Engineer: This site on an S1 motif domain-containing protein from Actinomycetes mixes exposed nonpolar side chains with lysine, arginine and aspartate. How does an antibody Fv cover the greasy parts without stranding a charge?

The target is: MSEQTLAAGDVITATVTKAVPFGVLVECAGVPGLVRGMAADPGVELRVRVVEYDAAQQRFSATRE

The starting Fv is: VH: QVQLQESGPGLVEPSGTLSLTCAVSGGSVSGWYFLTWVRQTPGTGLEWIGEILSDIGANYNPSLKSRVTISVDKSKNQFSLKLSSVIAADTAAYYCARAKSISSYFAYWGQGTLVTVSS VL: DIQMTQSPSSLSASVGDRVSITCRASQNIKKSLNWYQQKPGKAPKLLINAASKLQSGVPSRVSGSGSGTDFTLTISSLQSEDFATYYCQQDFGFLITFGQGTKVEIK

Analyst: We can compare replacements against the running best, though all structures and outcomes here are computed, not measured. Numbering is sequential along each chain. Binder residues carry HC for heavy chain or LC for light; unprefixed residues belong to the target.

Engineer: Does HC W32L compromise binding relative to the starting design?

Analyst: No, it is predicted to match it. The CDR-H1 tryptophan lies against the target's P32, G33, L34 and R59. Leucine keeps all but L34, while HC I102 picks up V26. A smaller nonpolar side chain apparently suffices, but the starting design remains the running best.

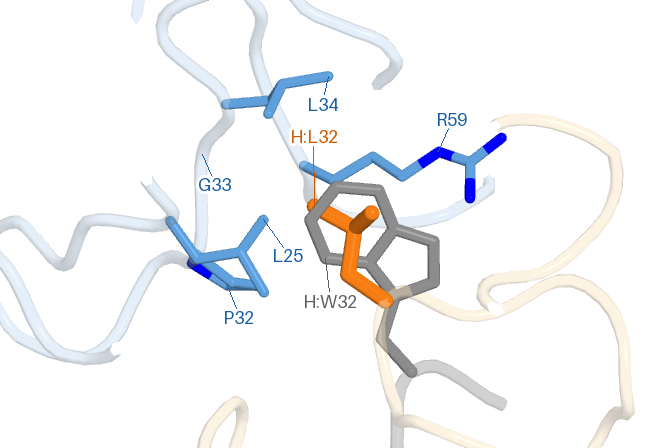
HC W32L near target L25, P32, G33, L34 and R59, with the old side chain gray, the new one orange and target residues blue. Dashes in these pictures mark polar contacts in a single prediction; only those that persist from model to model count as bonds in the text.

Engineer: In which direction does LC F94I shift affinity for the target?

Analyst: Upward; predicted affinity rises. In CDR-L3, isoleucine covers the same nonpolar stretch as phenylalanine, A19, V20 and P21, and the neighboring LC G93 gains a backbone hydrogen bond to K18. The more compact side chain may let the loop settle closer. This becomes the running best.

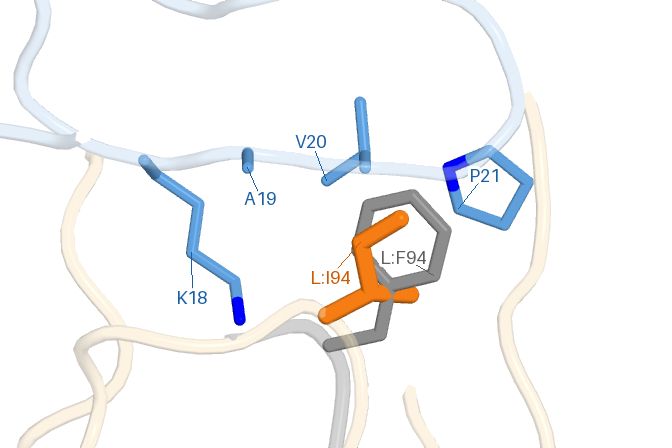
LC F94I beside target K18, A19, V20 and P21.

Engineer: Would LC I96L hurt the binder's grip?

Analyst: No, modelled binding holds steady. Either isomer only grazes K18 from CDR-L3, so the branching probably matters little. The LC G93 hydrogen bond disappears at no evident cost, which cautions against crediting it alone for the previous gain. LC I96 stays.

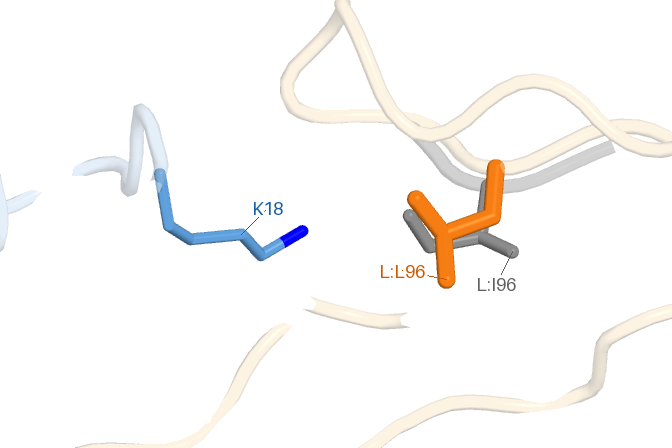
LC I96L beside target K18.

Engineer: Is it correct to say that LC F92Y outperforms the running best?

Analyst: No, it is predicted to underperform by a wide margin. The CDR-L3 phenylalanine rests against D41 and P42 in a target loop, whereas the tyrosine variant has no reliable placement. The added hydroxyl may crowd that loop or lose its water without finding a partner.

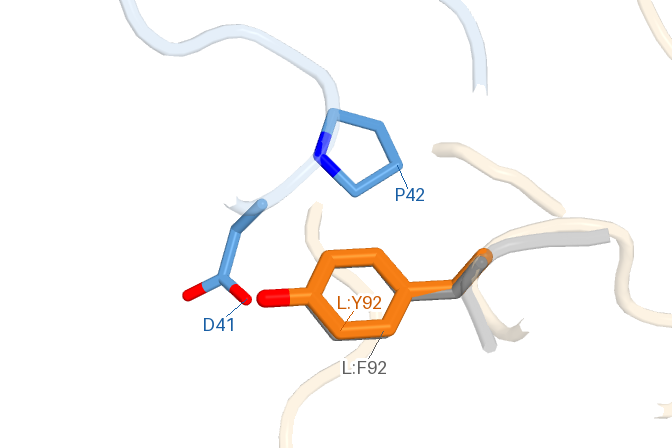
LC F92Y with target D41 and P42.

Engineer: Suppose HC S104L were present. Would this be a poorer binder?

Analyst: Yes, a poorer one in the prediction. The CDR-H3 serine hydrogen-bonds to K18. Leucine cannot do that and takes more room, either of which could matter, but the variant's modelled position is too uncertain to tell.

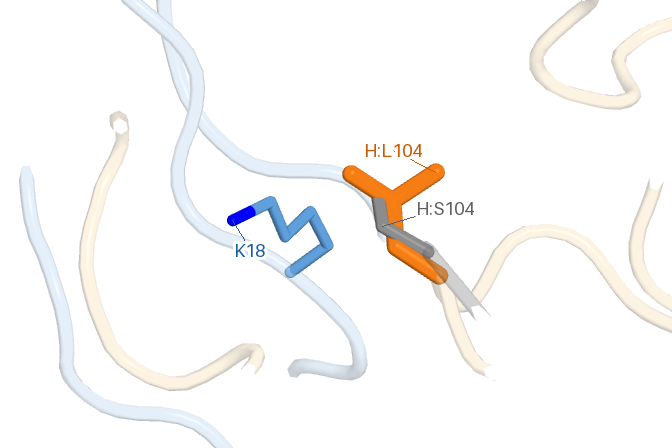
HC S104L next to target K18.

Engineer: Do HC L53F and LC F92I together compromise binding?

Analyst: Yes, they are expected to. In CDR-H2, phenylalanine keeps leucine's contact with L25 and adds F22, while the LC isoleucine holds P42 but gives up D41. Elsewhere, HC I56 reaches L34 and LC K30 bonds to the P42 backbone, but HC S103 loses its hydrogen bond to the T17 backbone. The new contacts apparently fail to compensate, and neither replacement can be blamed separately.

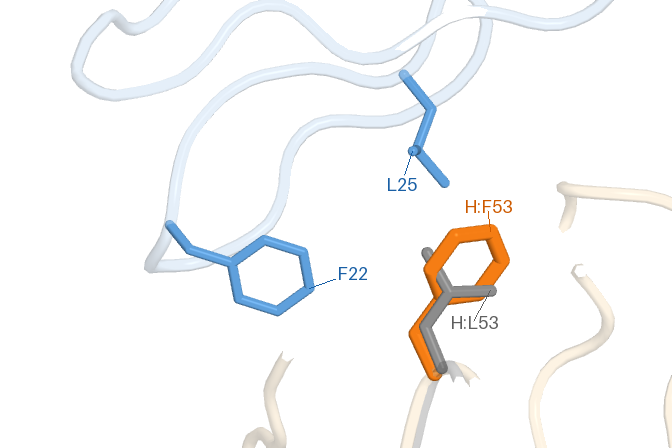
HC L53F with target F22 and L25.

Engineer: Which way does HC G57I move affinity?

Analyst: Neither way; it is likely unchanged. The CDR-H2 glycine just brushes F22, whereas isoleucine meets P21. HC I102 gains a backbone hydrogen bond to T17 and LC K30 a salt bridge to D41. However, HC N59 loses P21, HC F34 loses V20, and HC S103 loses T17. It looks like an even trade, and glycine stays.

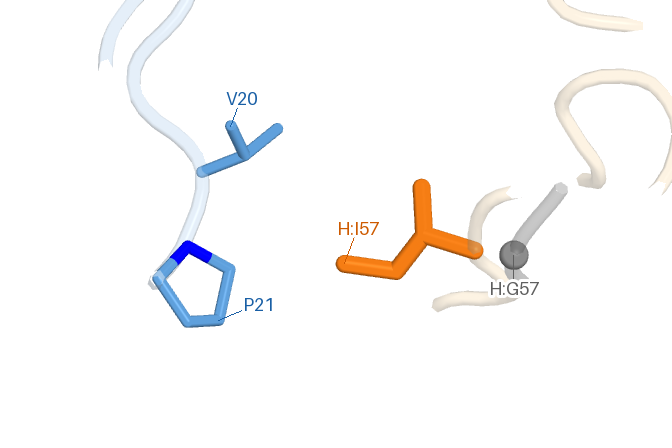
HC G57I with target V20 and P21, the old binder laid onto the new pose.

Engineer: Would HC S104E loosen the hold on the target?

Analyst: Yes, predicted binding weakens. Glutamate replaces serine's hydrogen bond with a salt bridge to K18, but HC E51 loses its own bridge to that lysine. HC I102 and HC S103 also let go of T17, although LC K30 gains a bond to the P42 backbone. The new acid seems merely to displace an existing partner. Taken with the leucine result, this suggests the position prefers something small.

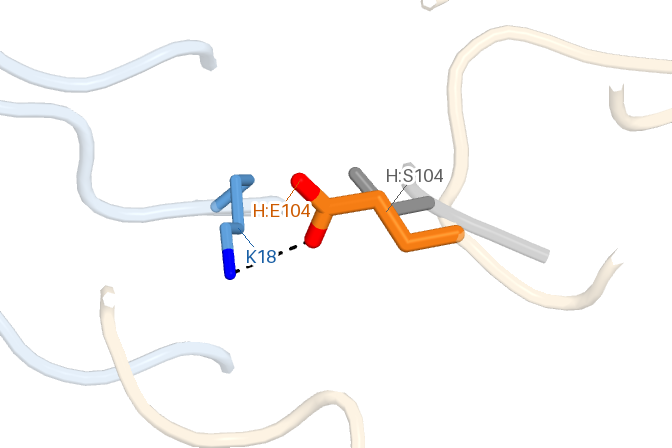
HC S104E next to target K18.

Engineer: Does HC E51K outperform the running best?

Analyst: No, its computed binding is far worse, with no dependable bound arrangement. The replacement removes the CDR-H2 salt bridge to K18 and puts a positive charge where that lysine's partner sits, so repulsion is a plausible cause.

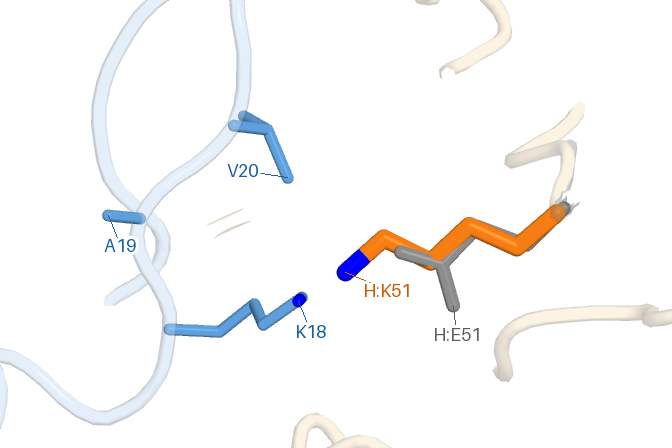
HC E51K with target K18, A19 and V20, the variant laid onto the earlier design's pose.

Engineer: Suppose we combine HC L53R and LC F92Y. Is the binder poorer?

Analyst: Yes, much poorer by prediction, and its position on the target is unresolved. Arginine puts a charge where leucine meets L25, and tyrosine alters the ring facing D41 and P42. Since LC F92Y alone brings a large drop, this says little about the arginine.

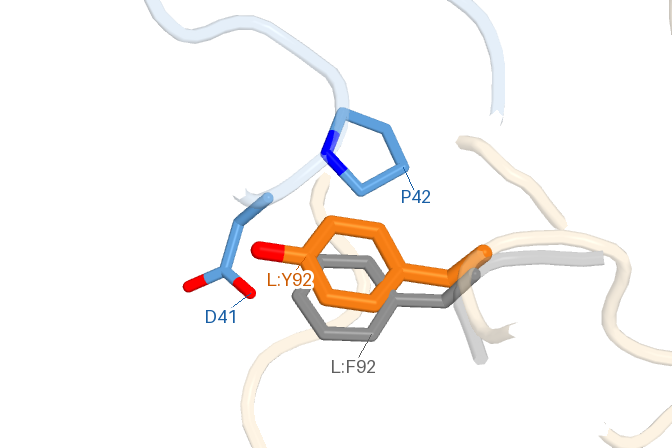
LC F92Y, from the paired variant, with target D41 and P42.

Engineer: Does HC W32D compromise binding?

Analyst: Yes, modelled binding suffers, and no trustworthy pose emerges. An acid might seem suited to nearby R59, but tryptophan also covers P32, G33 and L34. Leucine's tolerance here suggests that nonpolar coverage is what counts, and a short, charged aspartate offers little of it.

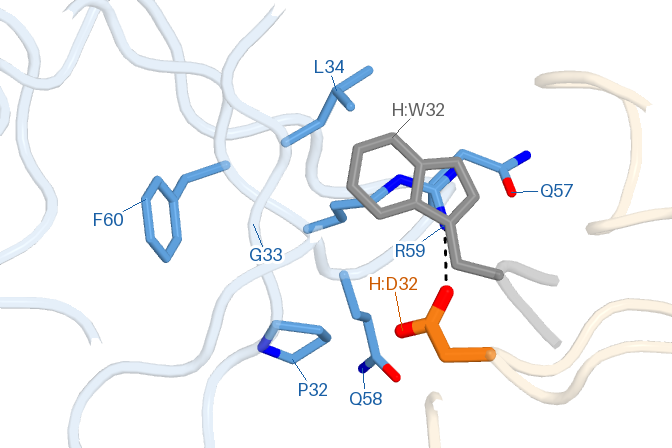
HC W32D amid target P32, G33, L34 and Q57 through F60.

Engineer: Where does affinity go with HC W32L plus HC I56D?

Analyst: Upward, the prediction says. HC L32 lies against L25, P32, G33 and R59. In CDR-H2, aspartate retains isoleucine's contact with F22, adds L34, forms salt bridges with R36 and R59, and makes a backbone hydrogen bond to R36. LC K30 bonds to the P42 backbone, while HC I102 loses L25 and HC S104 loses its hydrogen bond to K18.

HC W32L alone is neutral in the starting design, so pairing an acid with the arginines probably drives the gain, though HC I56D is never tested alone. Both replacements enter the running best.

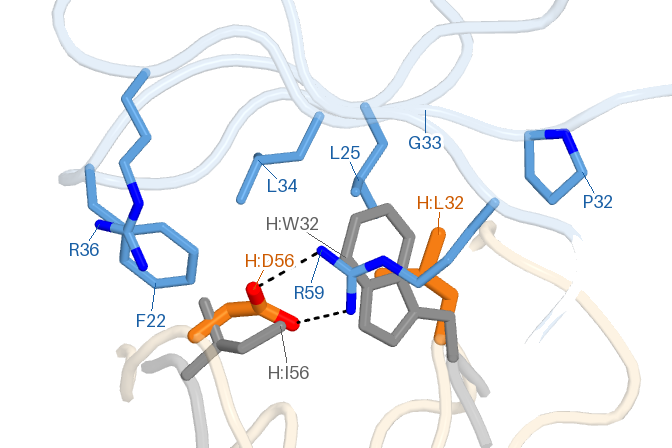
HC W32L and HC I56D with target F22, L25, P32, G33, L34, R36 and R59.

Engineer: Would HC L32E now hurt the grip?

Analyst: Yes, predicted binding weakens sharply, leaving no well-defined complex. Glutamate has more reach than aspartate, but it still brings charge to where leucine covers L25, P32 and G33. Stripping water from a carboxylate there probably costs more than R59 can repay.

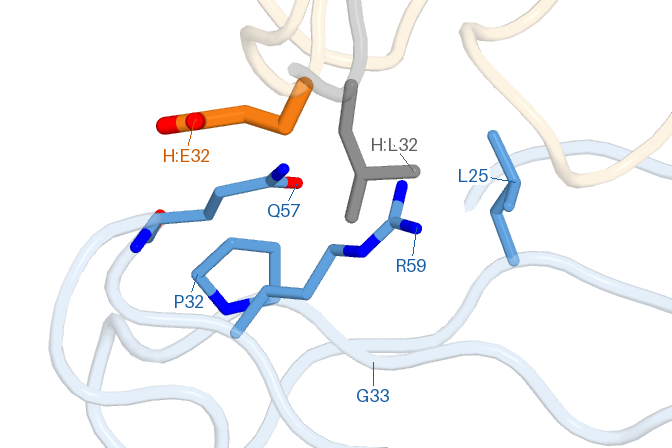
HC L32E near target L25, P32, G33, Q57 and R59.

Engineer: Is it fair to say that HC L53G with HC I102P beats the running best?

Analyst: No, it is expected to fall far short, and its placement is unreliable. Glycine removes the side chain touching F22 and L25. Proline replaces the CDR-H3 isoleucine against T17 and P32, restricting the backbone and removing its amide hydrogen. Either change could be responsible.

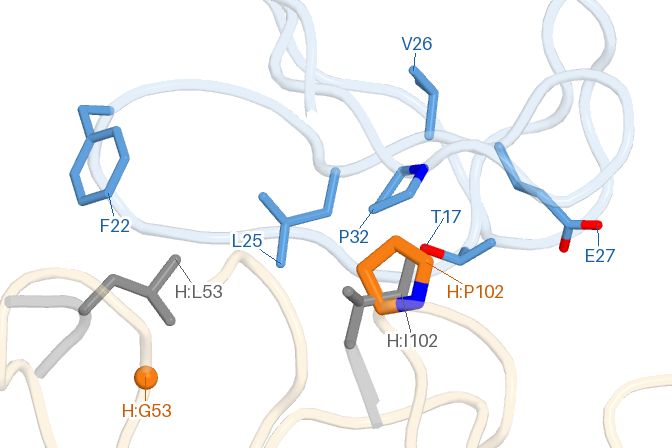
HC I102P and HC L53G with target T17, F22, L25, V26, E27 and P32.

Engineer: Suppose HC L53D and LC S32T were present. Would binding be poorer?

Analyst: Yes, far poorer in the model, with no clear bound position. Aspartate brings charge to the nonpolar F22 and L25, while threonine enlarges a CDR-L1 serine that only skims P42. The aspartate is the likelier cause on chemical grounds, but the pair does not isolate it.

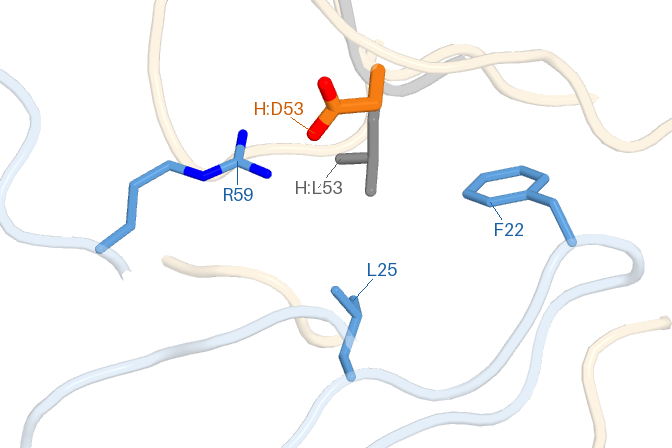
HC L53D with target F22, L25 and R59, the variant laid onto the earlier design's pose.

Engineer: Does HC S103G compromise binding?

Analyst: Yes, predicted binding declines. The CDR-H3 serine only lightly touches T17 and K18 in the running best, and glycine keeps no lasting contact, though HC I102 gains L25 and HC S104 leans on K18. These small changes do not clearly explain the drop; glycine may make the loop too flexible.

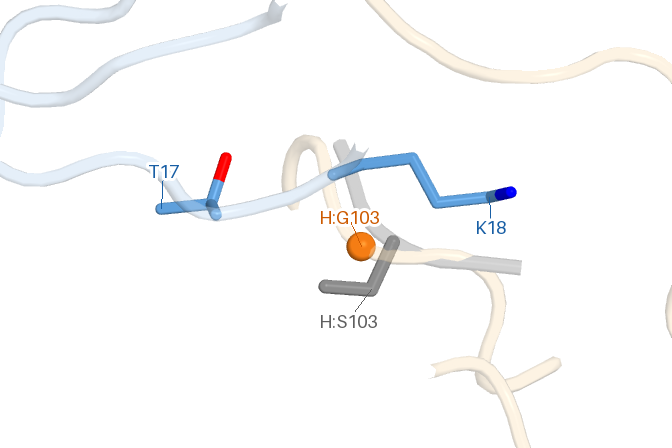
HC S103G beside target T17 and K18.

Engineer: In which direction does HC G57Y shift affinity?

Analyst: Steeply downward, by prediction, and the variant cannot be placed with confidence. Glycine sits at the edge of F22. Isoleucine's earlier tolerance shows that glycine is not essential in that background, so the long aromatic side chain may simply be too large beside this target loop.

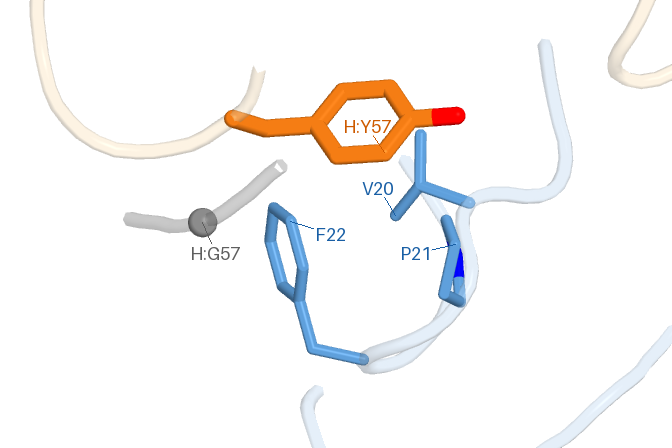
HC G57Y near target V20, P21 and F22.

Engineer: Would HC I102A hurt the binder's grip?

Analyst: No, it improves modelled binding greatly. Isoleucine rests against T17 and P32, whereas alanine touches L25 and makes a backbone hydrogen bond to T17. HC S104 now lies against K18, and LC I94 gains a backbone hydrogen bond to that lysine. Less bulk probably lets the loops sit closer to the target strand. This becomes the running best.

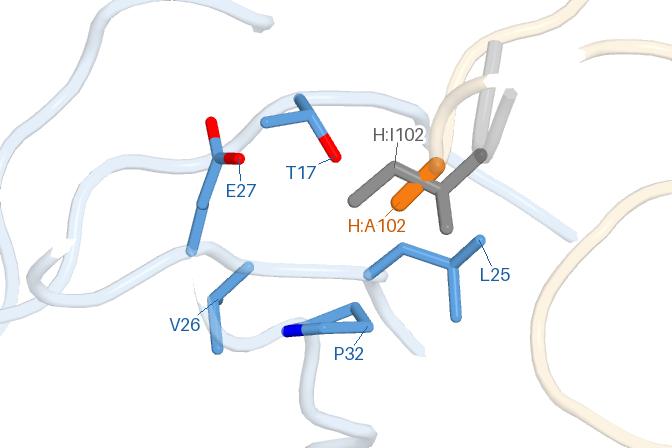
HC I102A with target T17, L25, V26, E27 and P32.

Engineer: Which design is best overall?

Analyst: The one carrying HC W32L, HC I56D, HC I102A and LC F94I. It is predicted to bind far better than the start, with a confidently modelled interface.

Its sequences are: VH: QVQLQESGPGLVEPSGTLSLTCAVSGGSVSGLYFLTWVRQTPGTGLEWIGEILSDDGANYNPSLKSRVTISVDKSKNQFSLKLSSVIAADTAAYYCARAKSASSYFAYWGQGTLVTVSS VL: DIQMTQSPSSLSASVGDRVSITCRASQNIKKSLNWYQQKPGKAPKLLINAASKLQSGVPSRVSGSGSGTDFTLTISSLQSEDFATYYCQQDFGILITFGQGTKVEIK

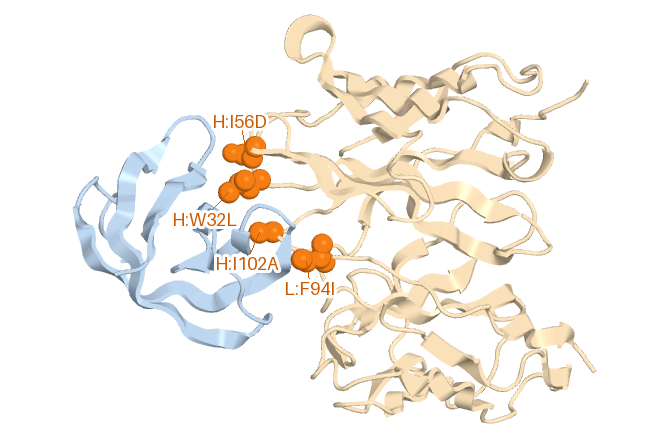
The final complex, with the target pale blue, the binder pale orange and side chains that differ from the start as orange spheres.

Engineer: What does this target want from a binder?

Analyst: The predictions favor acids placed directly opposite its basic residues: HC E51 for K18, and HC D56 for R36 and R59. They favor nonpolar cover elsewhere, with HC L32 over L25, P32 and G33, HC F34 over V20 and L25, and LC I94 along A19 through P21. LC F92 belongs against D41 and P42, and HC L53 against F22 and L25, though the latter is only ever replaced as part of a pair.

Near T17 and K18, they favor small side chains that leave room for backbone hydrogen bonds: alanine at HC 102 and serine at HC 103 and HC 104. They disfavor acids at HC 32, lysine at HC 51, leucine or glutamate at HC 104, glycine at HC 103, and tyrosine at either HC 57 or LC 92.